# Mutations in a minibinder for Sm D2

The target is small nuclear ribonucleoprotein Sm D2, from saccharomyceta.

Target sequence: MDAPDYEFSQGPLRLLATAVQQDKKVLVSLRNTHKLVASVKAFDKHCNMVLENVKEFWYDGEDGNKALRERYTAKMFLRGDSVVLVLHHE

Starting binder sequence: PSKETLELEREIEKILEEGRRRLAKYGYSVEVAILPIPKTGEELYPLVGFKGDYQAELHKSYDPKEIIKKLKRFIEWAERKAKEEAQ

In silico complex, binder last:
Amino acid sequence: MDAPDYEFSQGPLRLLATAVQQDKKVLVSLRNTHKLVASVKAFDKHCNMVLENVKEFWYDGEDGNKALRERYTAKMFLRGDSVVLVLHHE
Amino acid sequence: PSKETLELEREIEKILEEGRRRLAKYGYSVEVAILPIPKTGEELYPLVGFKGDYQAELHKSYDPKEIIKKLKRFIEWAERKAKEEAQ
Repeated sequence: MDAPDYEFSQGPLRLLATAVQQDKKVLVSLRNTHKLVASVKAFDKHCNMVLENVKEFWYDGEDGNKALRERYTAKMFLRGDSVVLVLHHE
Repeated sequence: PSKETLELEREIEKILEEGRRRLAKYGYSVEVAILPIPKTGEELYPLVGFKGDYQAELHKSYDPKEIIKKLKRFIEWAERKAKEEAQ
């Protein structure tokens, strides 16, 4: 099977730095399965983050009865050890 | 999500668990995010590969069947690539 050449050119710290510099929002996937879409105000080498205008999404309930939940938080400190991945979002 | 979509998401998680296990010794890994879209009720699935401290967005789709295909493809690619790099 021919696979495309994948470009592994960014780590999460570079991605966070770009988001701060260019005012891009990020998608953060958390170990508790929640997703965050937010602006990044600050971060450190451990991916601890100060986030703003945070939209948090998760599913609540059991299979067959899951409901999508949303929460808005104006400002949040996020521990890096809870982060599974970070992507630019739009 | 529909019953079919939930079954596909469980298959994705099964493949991810196997892929993370198989790729760990080579310094590769893989993840799929599930981002709900409240306005449409759809879910967006970014597929991300990791190589050491770097990452690449491999694919992004609303179709979990497409994600399963691309995920399996990446796992096979990463194993082949790691063997080439070891030589």

All structures and binding outcomes here are computer predictions, not measurements.

## Trial 1: L to F at position 58

L58, on the binder's fourth strand, rests against the target's Y6. Should the mutation be adopted, the target is predicted to be held far more weakly.

No reliable bound arrangement emerges for the variant. A rigid aromatic ring may not fit the space that leucine fills beside Y6.

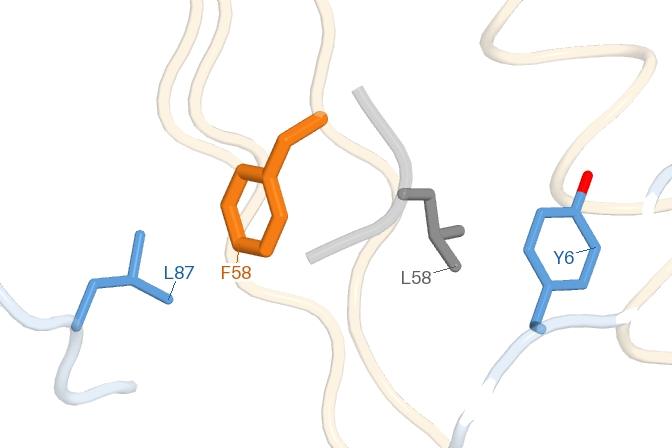
L to F at binder position 58, overlaid on the baseline pose near target Y6 and L87, with the old side chain gray, the new one orange and target residues blue. Each close-up shows one of several predicted models, with close polar atoms joined by dashes; the text goes by what most predictions agree on, which may be fewer bonds.

## Trial 2: A to P at position 33

A33 sits in a binder loop and only grazes the target's K35 and L85. The substitution enhances predicted affinity, and this variant becomes the baseline.

Proline settles against target L85, as do binder E31 and F50, while binder L35 gains target V37. Binder E43 loses its packing against target Y59. The ring probably adds nonpolar surface and stiffens the loop in a useful shape.

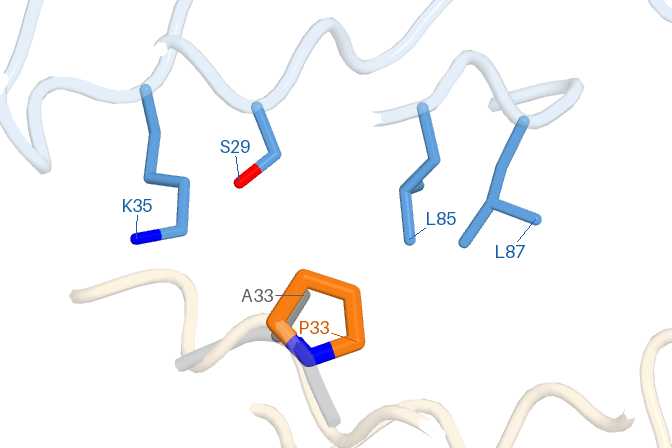
A to P at binder position 33, with target S29, K35, L85 and L87.

## Trial 3: P to D at position 1 and P to A at position 38

Both prolines lie in binder loops. P1 brushes the target's Y59, while P38 nestles against its F57, L68 and E70. Once both mutations are made, the binder is expected to grip far more loosely than the baseline.

The variant has no dependable docked position. Losing the well-packed P38 ring is the likelier cause, but the pair does not separate the two effects.

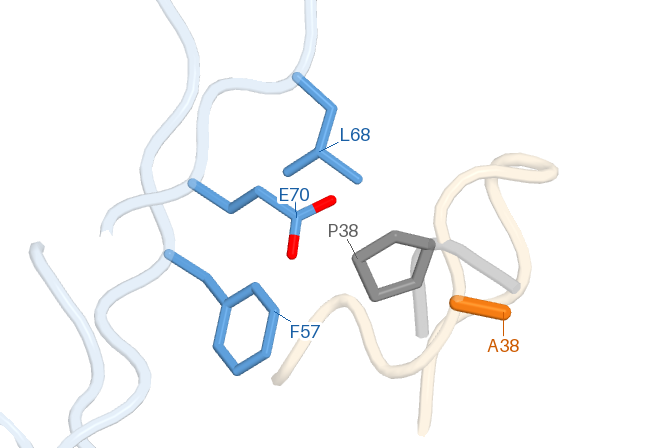
P to A at binder position 38, overlaid on the baseline pose with target F57, L68 and E70.

## Trial 4: E to A at position 31

E31, on the binder's first strand, leans against the target's L85. The alanine variant shows a loss of predicted affinity.

A31 hardly reaches L85. Although glutamate ends in a charge, its carbon stem can cover a hydrophobic neighbor, and shortening it probably gives up that cover.

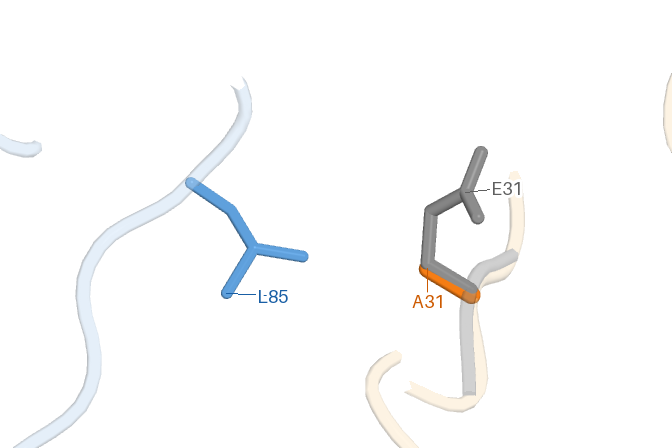
E to A at binder position 31, with target L85.

## Trial 5: R to M at position 80

R80, in the binder's second helix, makes glancing contact with the target's A3. With methionine in its place, the target is predicted to be held about equally tightly, and the baseline stays.

M80 makes no persistent target contact, and binder W77 loses its contact with target D5. Position 80 appears too peripheral for its charge to matter much.

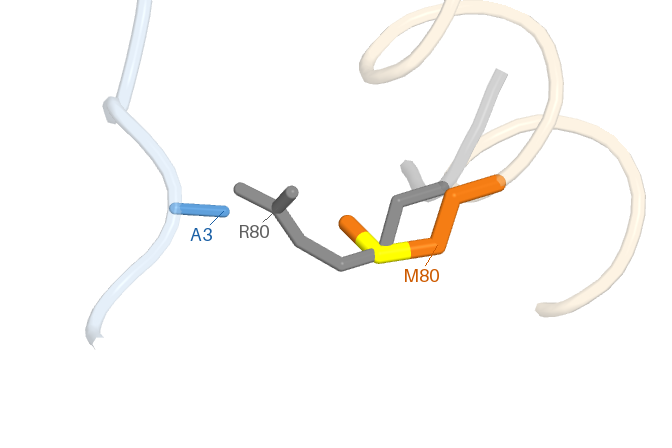
R to M at binder position 80, with target A3.

## Trial 6: Q to L at position 55

Q55, on the binder's fourth strand, shares a backbone hydrogen bond with the target's Q10 and also bonds to the backbone of target V86. The substitution reduces predicted affinity.

L55 keeps the Q10 bond and lies against target Q10, L15 and L87, but the V86 bond disappears. Extra hydrophobic contact apparently cannot repay the loss of a polar partner for the target's backbone.

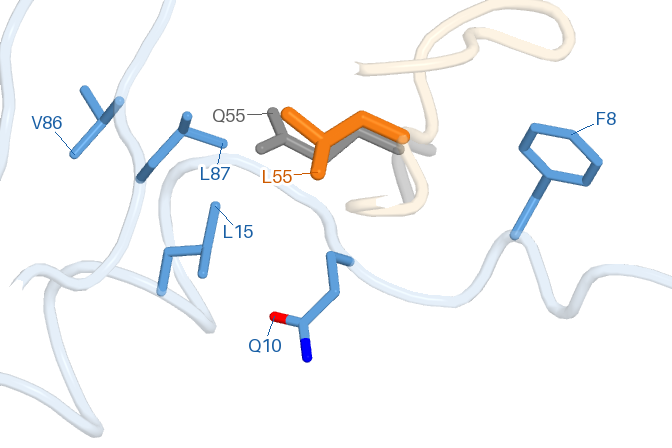
Q to L at binder position 55, with target F8, Q10, L15, V86 and L87.

## Trial 7: E to Y at position 31

The baseline's E31 lies against the target's L85 from the first strand. Once tyrosine replaces it, the binder is expected to grip more loosely.

Y31 contacts target V84 and L85 and hydrogen-bonds to target S29, so the contacts do not explain the decline. With both a smaller and a bulkier residue faring worse, glutamate's charge or flexibility may matter along with its reach.

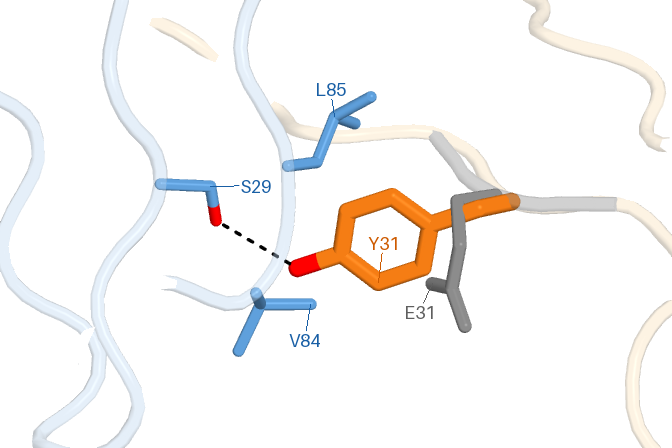
E to Y at binder position 31, with target S29, V84 and L85.

## Trial 8: P to Q at position 33

The binder's loop residue P33 sits against the target's L85. For the glutamine variant, the prediction is a loss of affinity.

Q33 touches target K35 and L85 and hydrogen-bonds to target S29, while binder E31 slips off L85. Since proline outperforms both alanine and glutamine, its restraint on the loop probably counts for more than a longer reach.

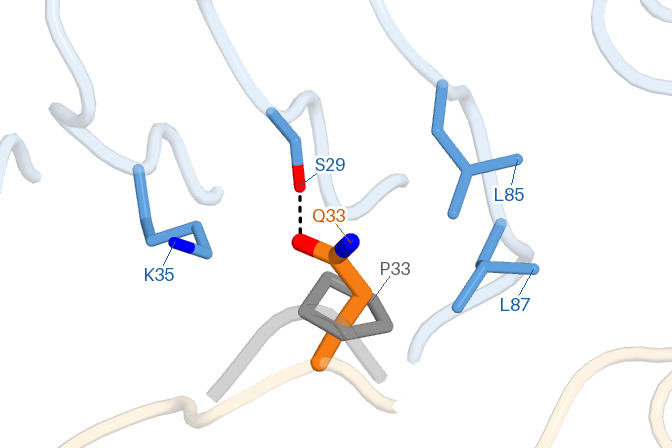
P to Q at binder position 33, with target S29, K35, L85 and L87.

## Trial 9: P to V at position 36

P36, on the binder's second strand, fits against the target's F57, Y59 and L68. Should valine be adopted, the modelled hold on the target becomes far weaker.

The variant finds no convincing placement on the target. Valine is similarly sized and nonpolar, which suggests a need for proline's particular backbone shape or the way its ring meets aromatic faces.

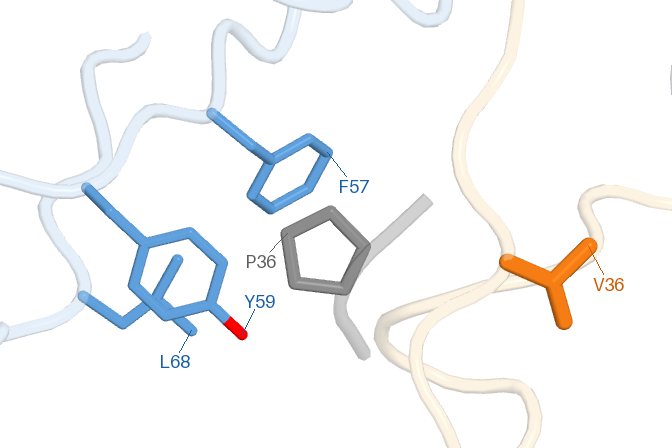
P to V at binder position 36, overlaid on the baseline pose with target F57, Y59 and L68.

## Trial 10: I to M at position 34 and L to Q at position 35

On the binder's second strand, I34 skims the target's K35, and L35 covers the target's L27, V37 and F57. Together, the substitutions sharply reduce predicted affinity.

M34 remains marginal. Q35 keeps target L27 and hydrogen-bonds to target H89, but leaves V37 and F57. Elsewhere, binder L6 meets target G64 and binder E43 regains packing with target Y59. Putting an amide on a hydrophobic patch is a plausible cost, though neither mutation is tested alone.

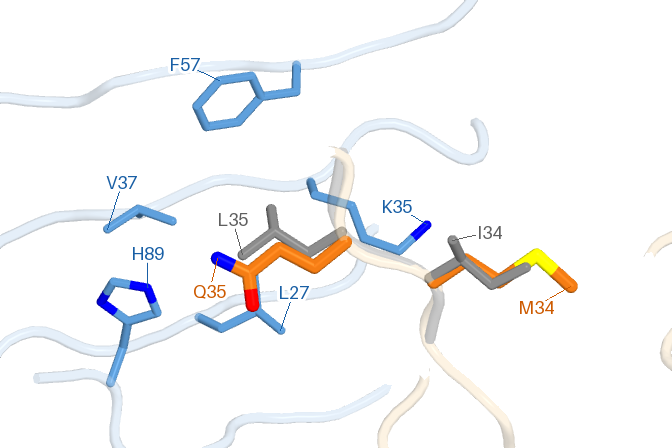
L to Q at binder position 35 and I to M at position 34, with target L27, K35, V37, F57 and H89.

## Trial 11: P to Y at position 46

P46, on the binder's third strand, touches the target's L87. Once the mutation is made, the binder is expected to grip more tightly, and the variant is carried forward as the baseline.

Y46 spans target L27 and L87 and hydrogen-bonds to target H89, while binder L35 gives up L27. Tyrosine seems well matched to this spot, with a ring to cover the leucines and a hydroxyl for the histidine beside them.

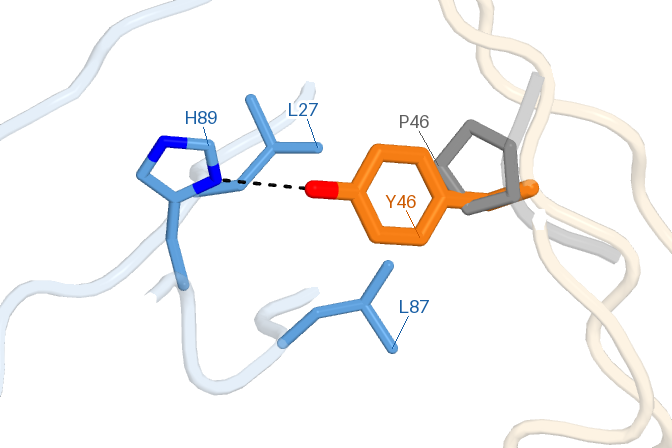
P to Y at binder position 46, with target L27, L87 and H89.

## Trial 12: E to D at position 57

E57, on the binder's fourth strand, has only a faint contact with the target's H88. The aspartate variant comes with a loss of predicted affinity.

D57 grazes target L87 instead, and binder Y54 loses target S9. These small shifts explain little. Aspartate is generally less suited to strands, so it may unsettle this segment of the binder.

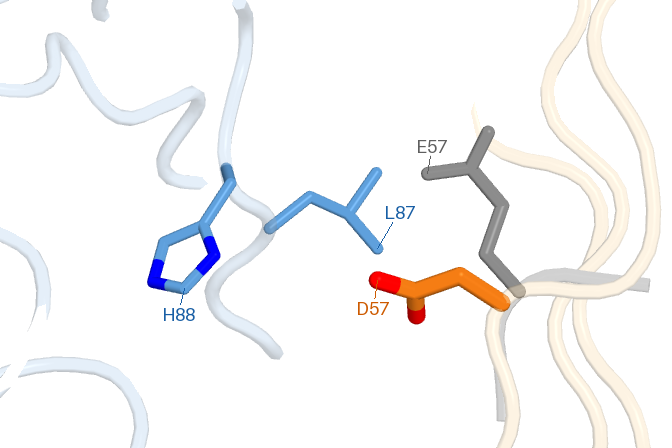
E to D at binder position 57, with target L87 and H88.

## Trial 13: Q to F at position 55 and L to I at position 58

On the binder's fourth strand, Q55 hydrogen-bonds to the backbones of target Q10 and V86 and touches target L15, while L58 rests against target Y6. Should both mutations be adopted, the target is predicted to be held far more weakly.

F55 keeps the Q10 bond and spreads across target Q10, G11, P12, L15 and L87, and I58 still meets Y6. The V86 bond is lost, as with leucine at 55. That is a likely contributor, but isoleucine's different branching at 58 could share the blame.

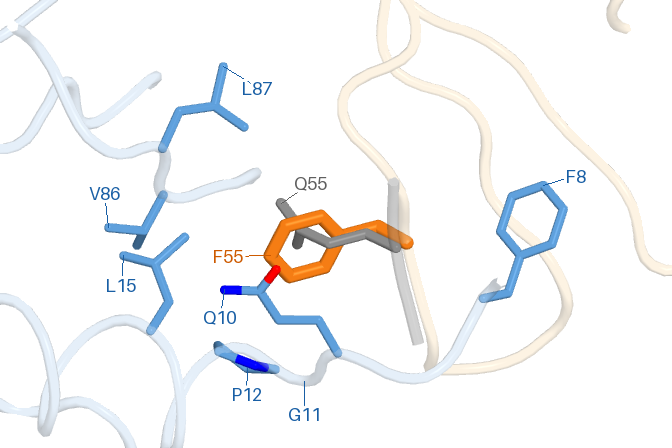
Q to F at binder position 55, with target F8, Q10, G11, P12, L15, V86 and L87.

## Trial 14: Y to L at position 46

From the binder's third strand, Y46 covers the target's L27 and L87 and hydrogen-bonds to its H89. The substitution greatly reduces predicted affinity.

L46 retains only L87. Binder V48 gains target L85 and binder W77 bonds to the backbone of target P4, without making up the difference. Like proline, leucine lacks tyrosine's reach and hydroxyl, and either feature may be the important one.

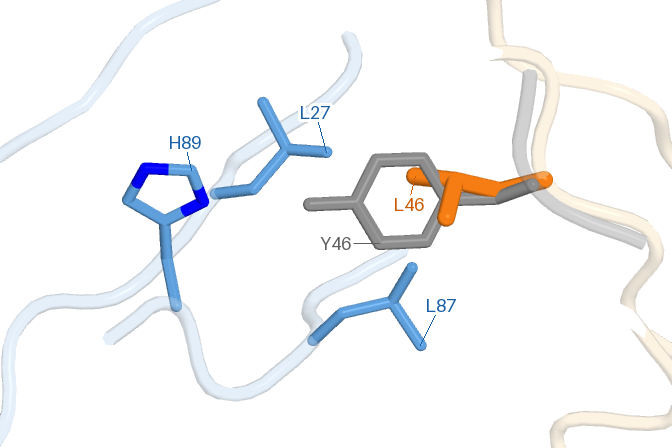
Y to L at binder position 46, with target L27, L87 and H89.

## Trial 15: A to Y at position 56

A56, on the binder's fourth strand, tucks against the target's F8. Once tyrosine is introduced, the binder is expected to grip more loosely than the baseline.

Y56 reaches target Y6, E7 and F8, but target D5 loses its contact with binder W77 and its salt bridge with binder K81. The large ring probably nudges the target's N-terminal segment away from the binder's second helix.

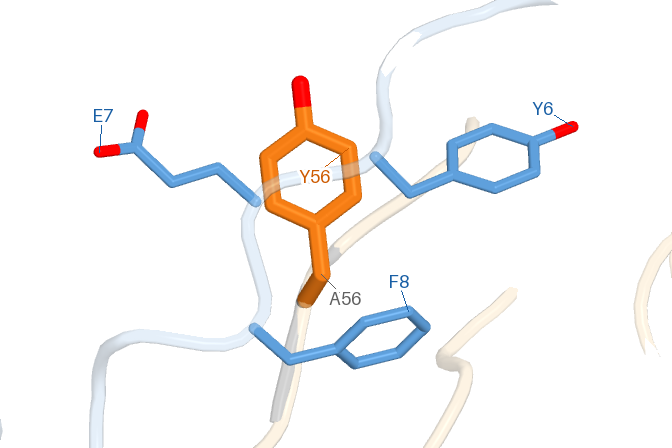
A to Y at binder position 56, with target Y6, E7 and F8.

## Trial 16: L to M at position 35

In the baseline, L35 on the second strand lies against the target's V37 and F57. The methionine variant gives a loss of predicted affinity.

M35 keeps both contacts and adds target L27, but binder Y46 loses its hydrogen bond to target H89. The longer chain may intrude on the tyrosine's space, so a gain at one position costs its neighbor.

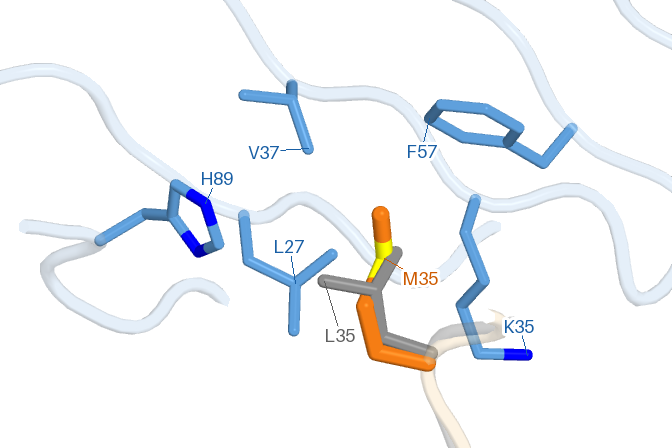
L to M at binder position 35, with target L27, K35, V37, F57 and H89.

## Trial 17: E to R at position 43 and Y to D at position 54

E43, on the binder's third strand, hydrogen-bonds to the target's Y59, and Y54, on the fourth, lies along target F8, S9 and Q10. Should the pair be adopted, the modelled hold on the target weakens.

R43 preserves the Y59 bond, while D54 keeps F8 and S9 but loses Q10. Binder E57 gains target L87 and binder K60 bonds to the backbone of target H89, yet binder E31 leaves target L85 and binder P36 leaves target F57. Either the lost aromatic surface or the charge reversal could be responsible.

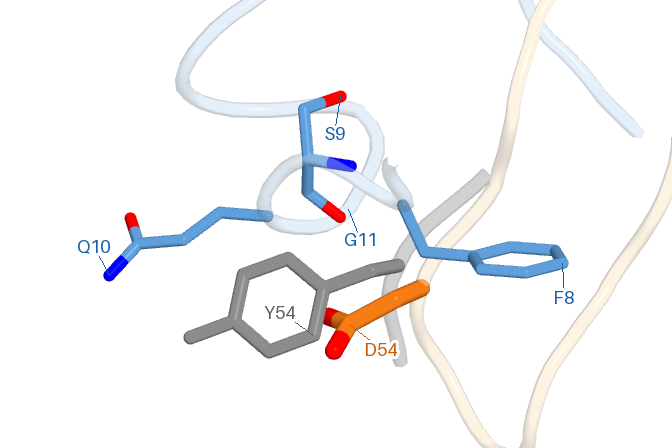
Y to D at binder position 54, with target F8, S9, Q10 and G11.

## Trial 18: F to L at position 50 and E to L at position 57

F50, on the binder's third strand, contacts the target's L85, while E57, on the fourth, just brushes target H88. The paired substitutions enhance predicted affinity, making this variant the baseline.

L50 only skims target F8 and L85, and L57 has no lasting target contact. Binder V48 picks up L85 as binder E31 releases it. The contacts offer no clear explanation. Better seating of the binder's strands is possible, but neither mutation can be credited alone.

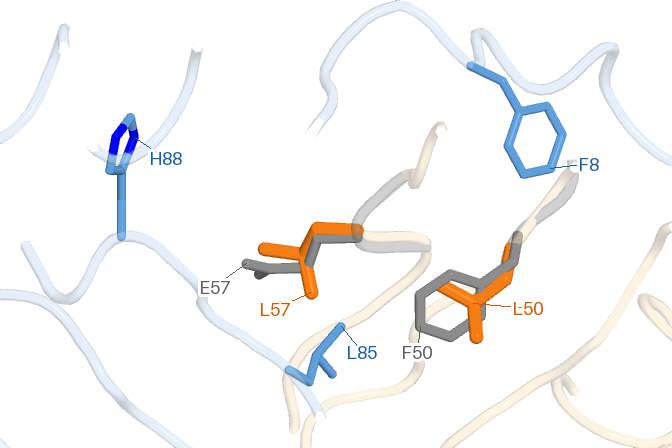
F to L at binder position 50 and E to L at position 57, with target F8, L85 and H88.

## Trial 19: P to S at position 38

The binder's loop residue P38 fits against the target's F57, L68 and E70. Once serine replaces it, the binder is expected to grip far more loosely than the baseline.

S38 keeps only a light touch on L68. A small polar residue probably supplies neither the nonpolar surface nor the rigidity of the ring. This supports the suspicion that losing P38 also hurts the double mutant in trial 3.

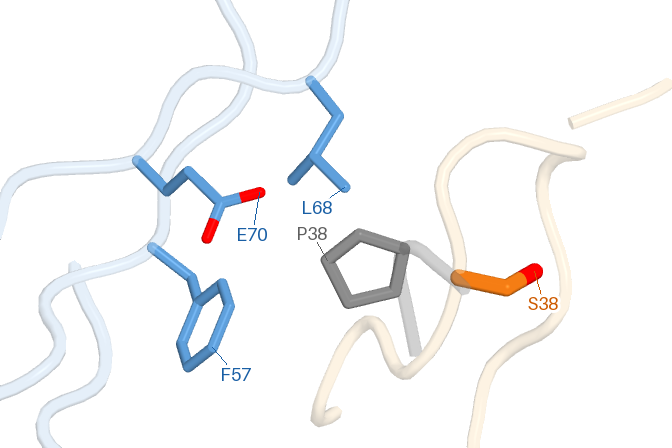
P to S at binder position 38, with target F57, L68 and E70.

## The best design

The best design comes from trial 18 and carries A to P at position 33, P to Y at position 46, F to L at position 50 and E to L at position 57. Its interface is modelled with confidence, and its predicted binding is far better than that of the starting binder.

Final binder sequence: PSKETLELEREIEKILEEGRRRLAKYGYSVEVPILPIPKTGEELYYLVGLKGDYQALLHKSYDPKEIIKKLKRFIEWAERKAKEEAQ

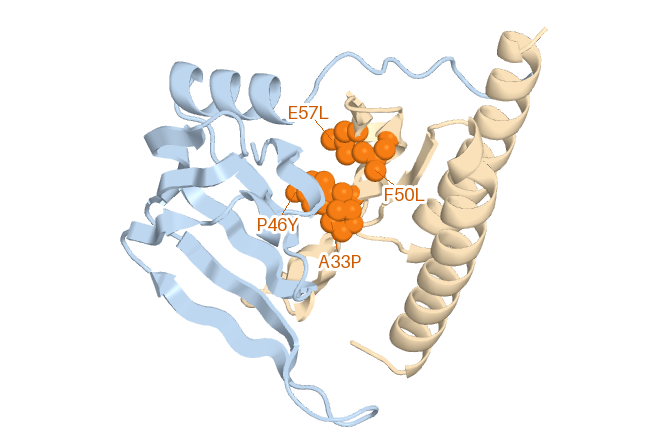
The whole final complex, with the target pale blue, the binder pale orange and side chains that differ from the start shown as orange spheres.

## What the target wants

On the target's F57, Y59 and L68 patch, the predictions favor prolines at binder positions 36 and 38, with binder E43 hydrogen-bonding to Y59. Beside it, target L27, V37, L85 and L87 call for closely fitted nonpolar cover from binder P33, L35, V48 and Y46. Tyrosine at 46 also supplies a polar tip for target H89. Glutamate at 31 is preferred to alanine or tyrosine.

Along the target's N-terminal segment, the predictions favor surrounding Y6 and F8 with the binder's aromatic Y28, Y54, F74 and W77, while keeping a small alanine at 56 and leucine at 58. Binder position 55 does best as glutamine, which bonds to the backbones of both target Q10 and V86. Leucines at 50 and 57 are favored as a pair, and position 80 appears tolerant.

The predictions argue against replacing the prolines at 33, 36 and 38, shrinking Y46, adding bulk at 56 or 58, and trading Q55's hydrogen bond for hydrophobic surface. Several variants touch more of the target and still fare worse, so a new contact is best judged together with whatever it displaces.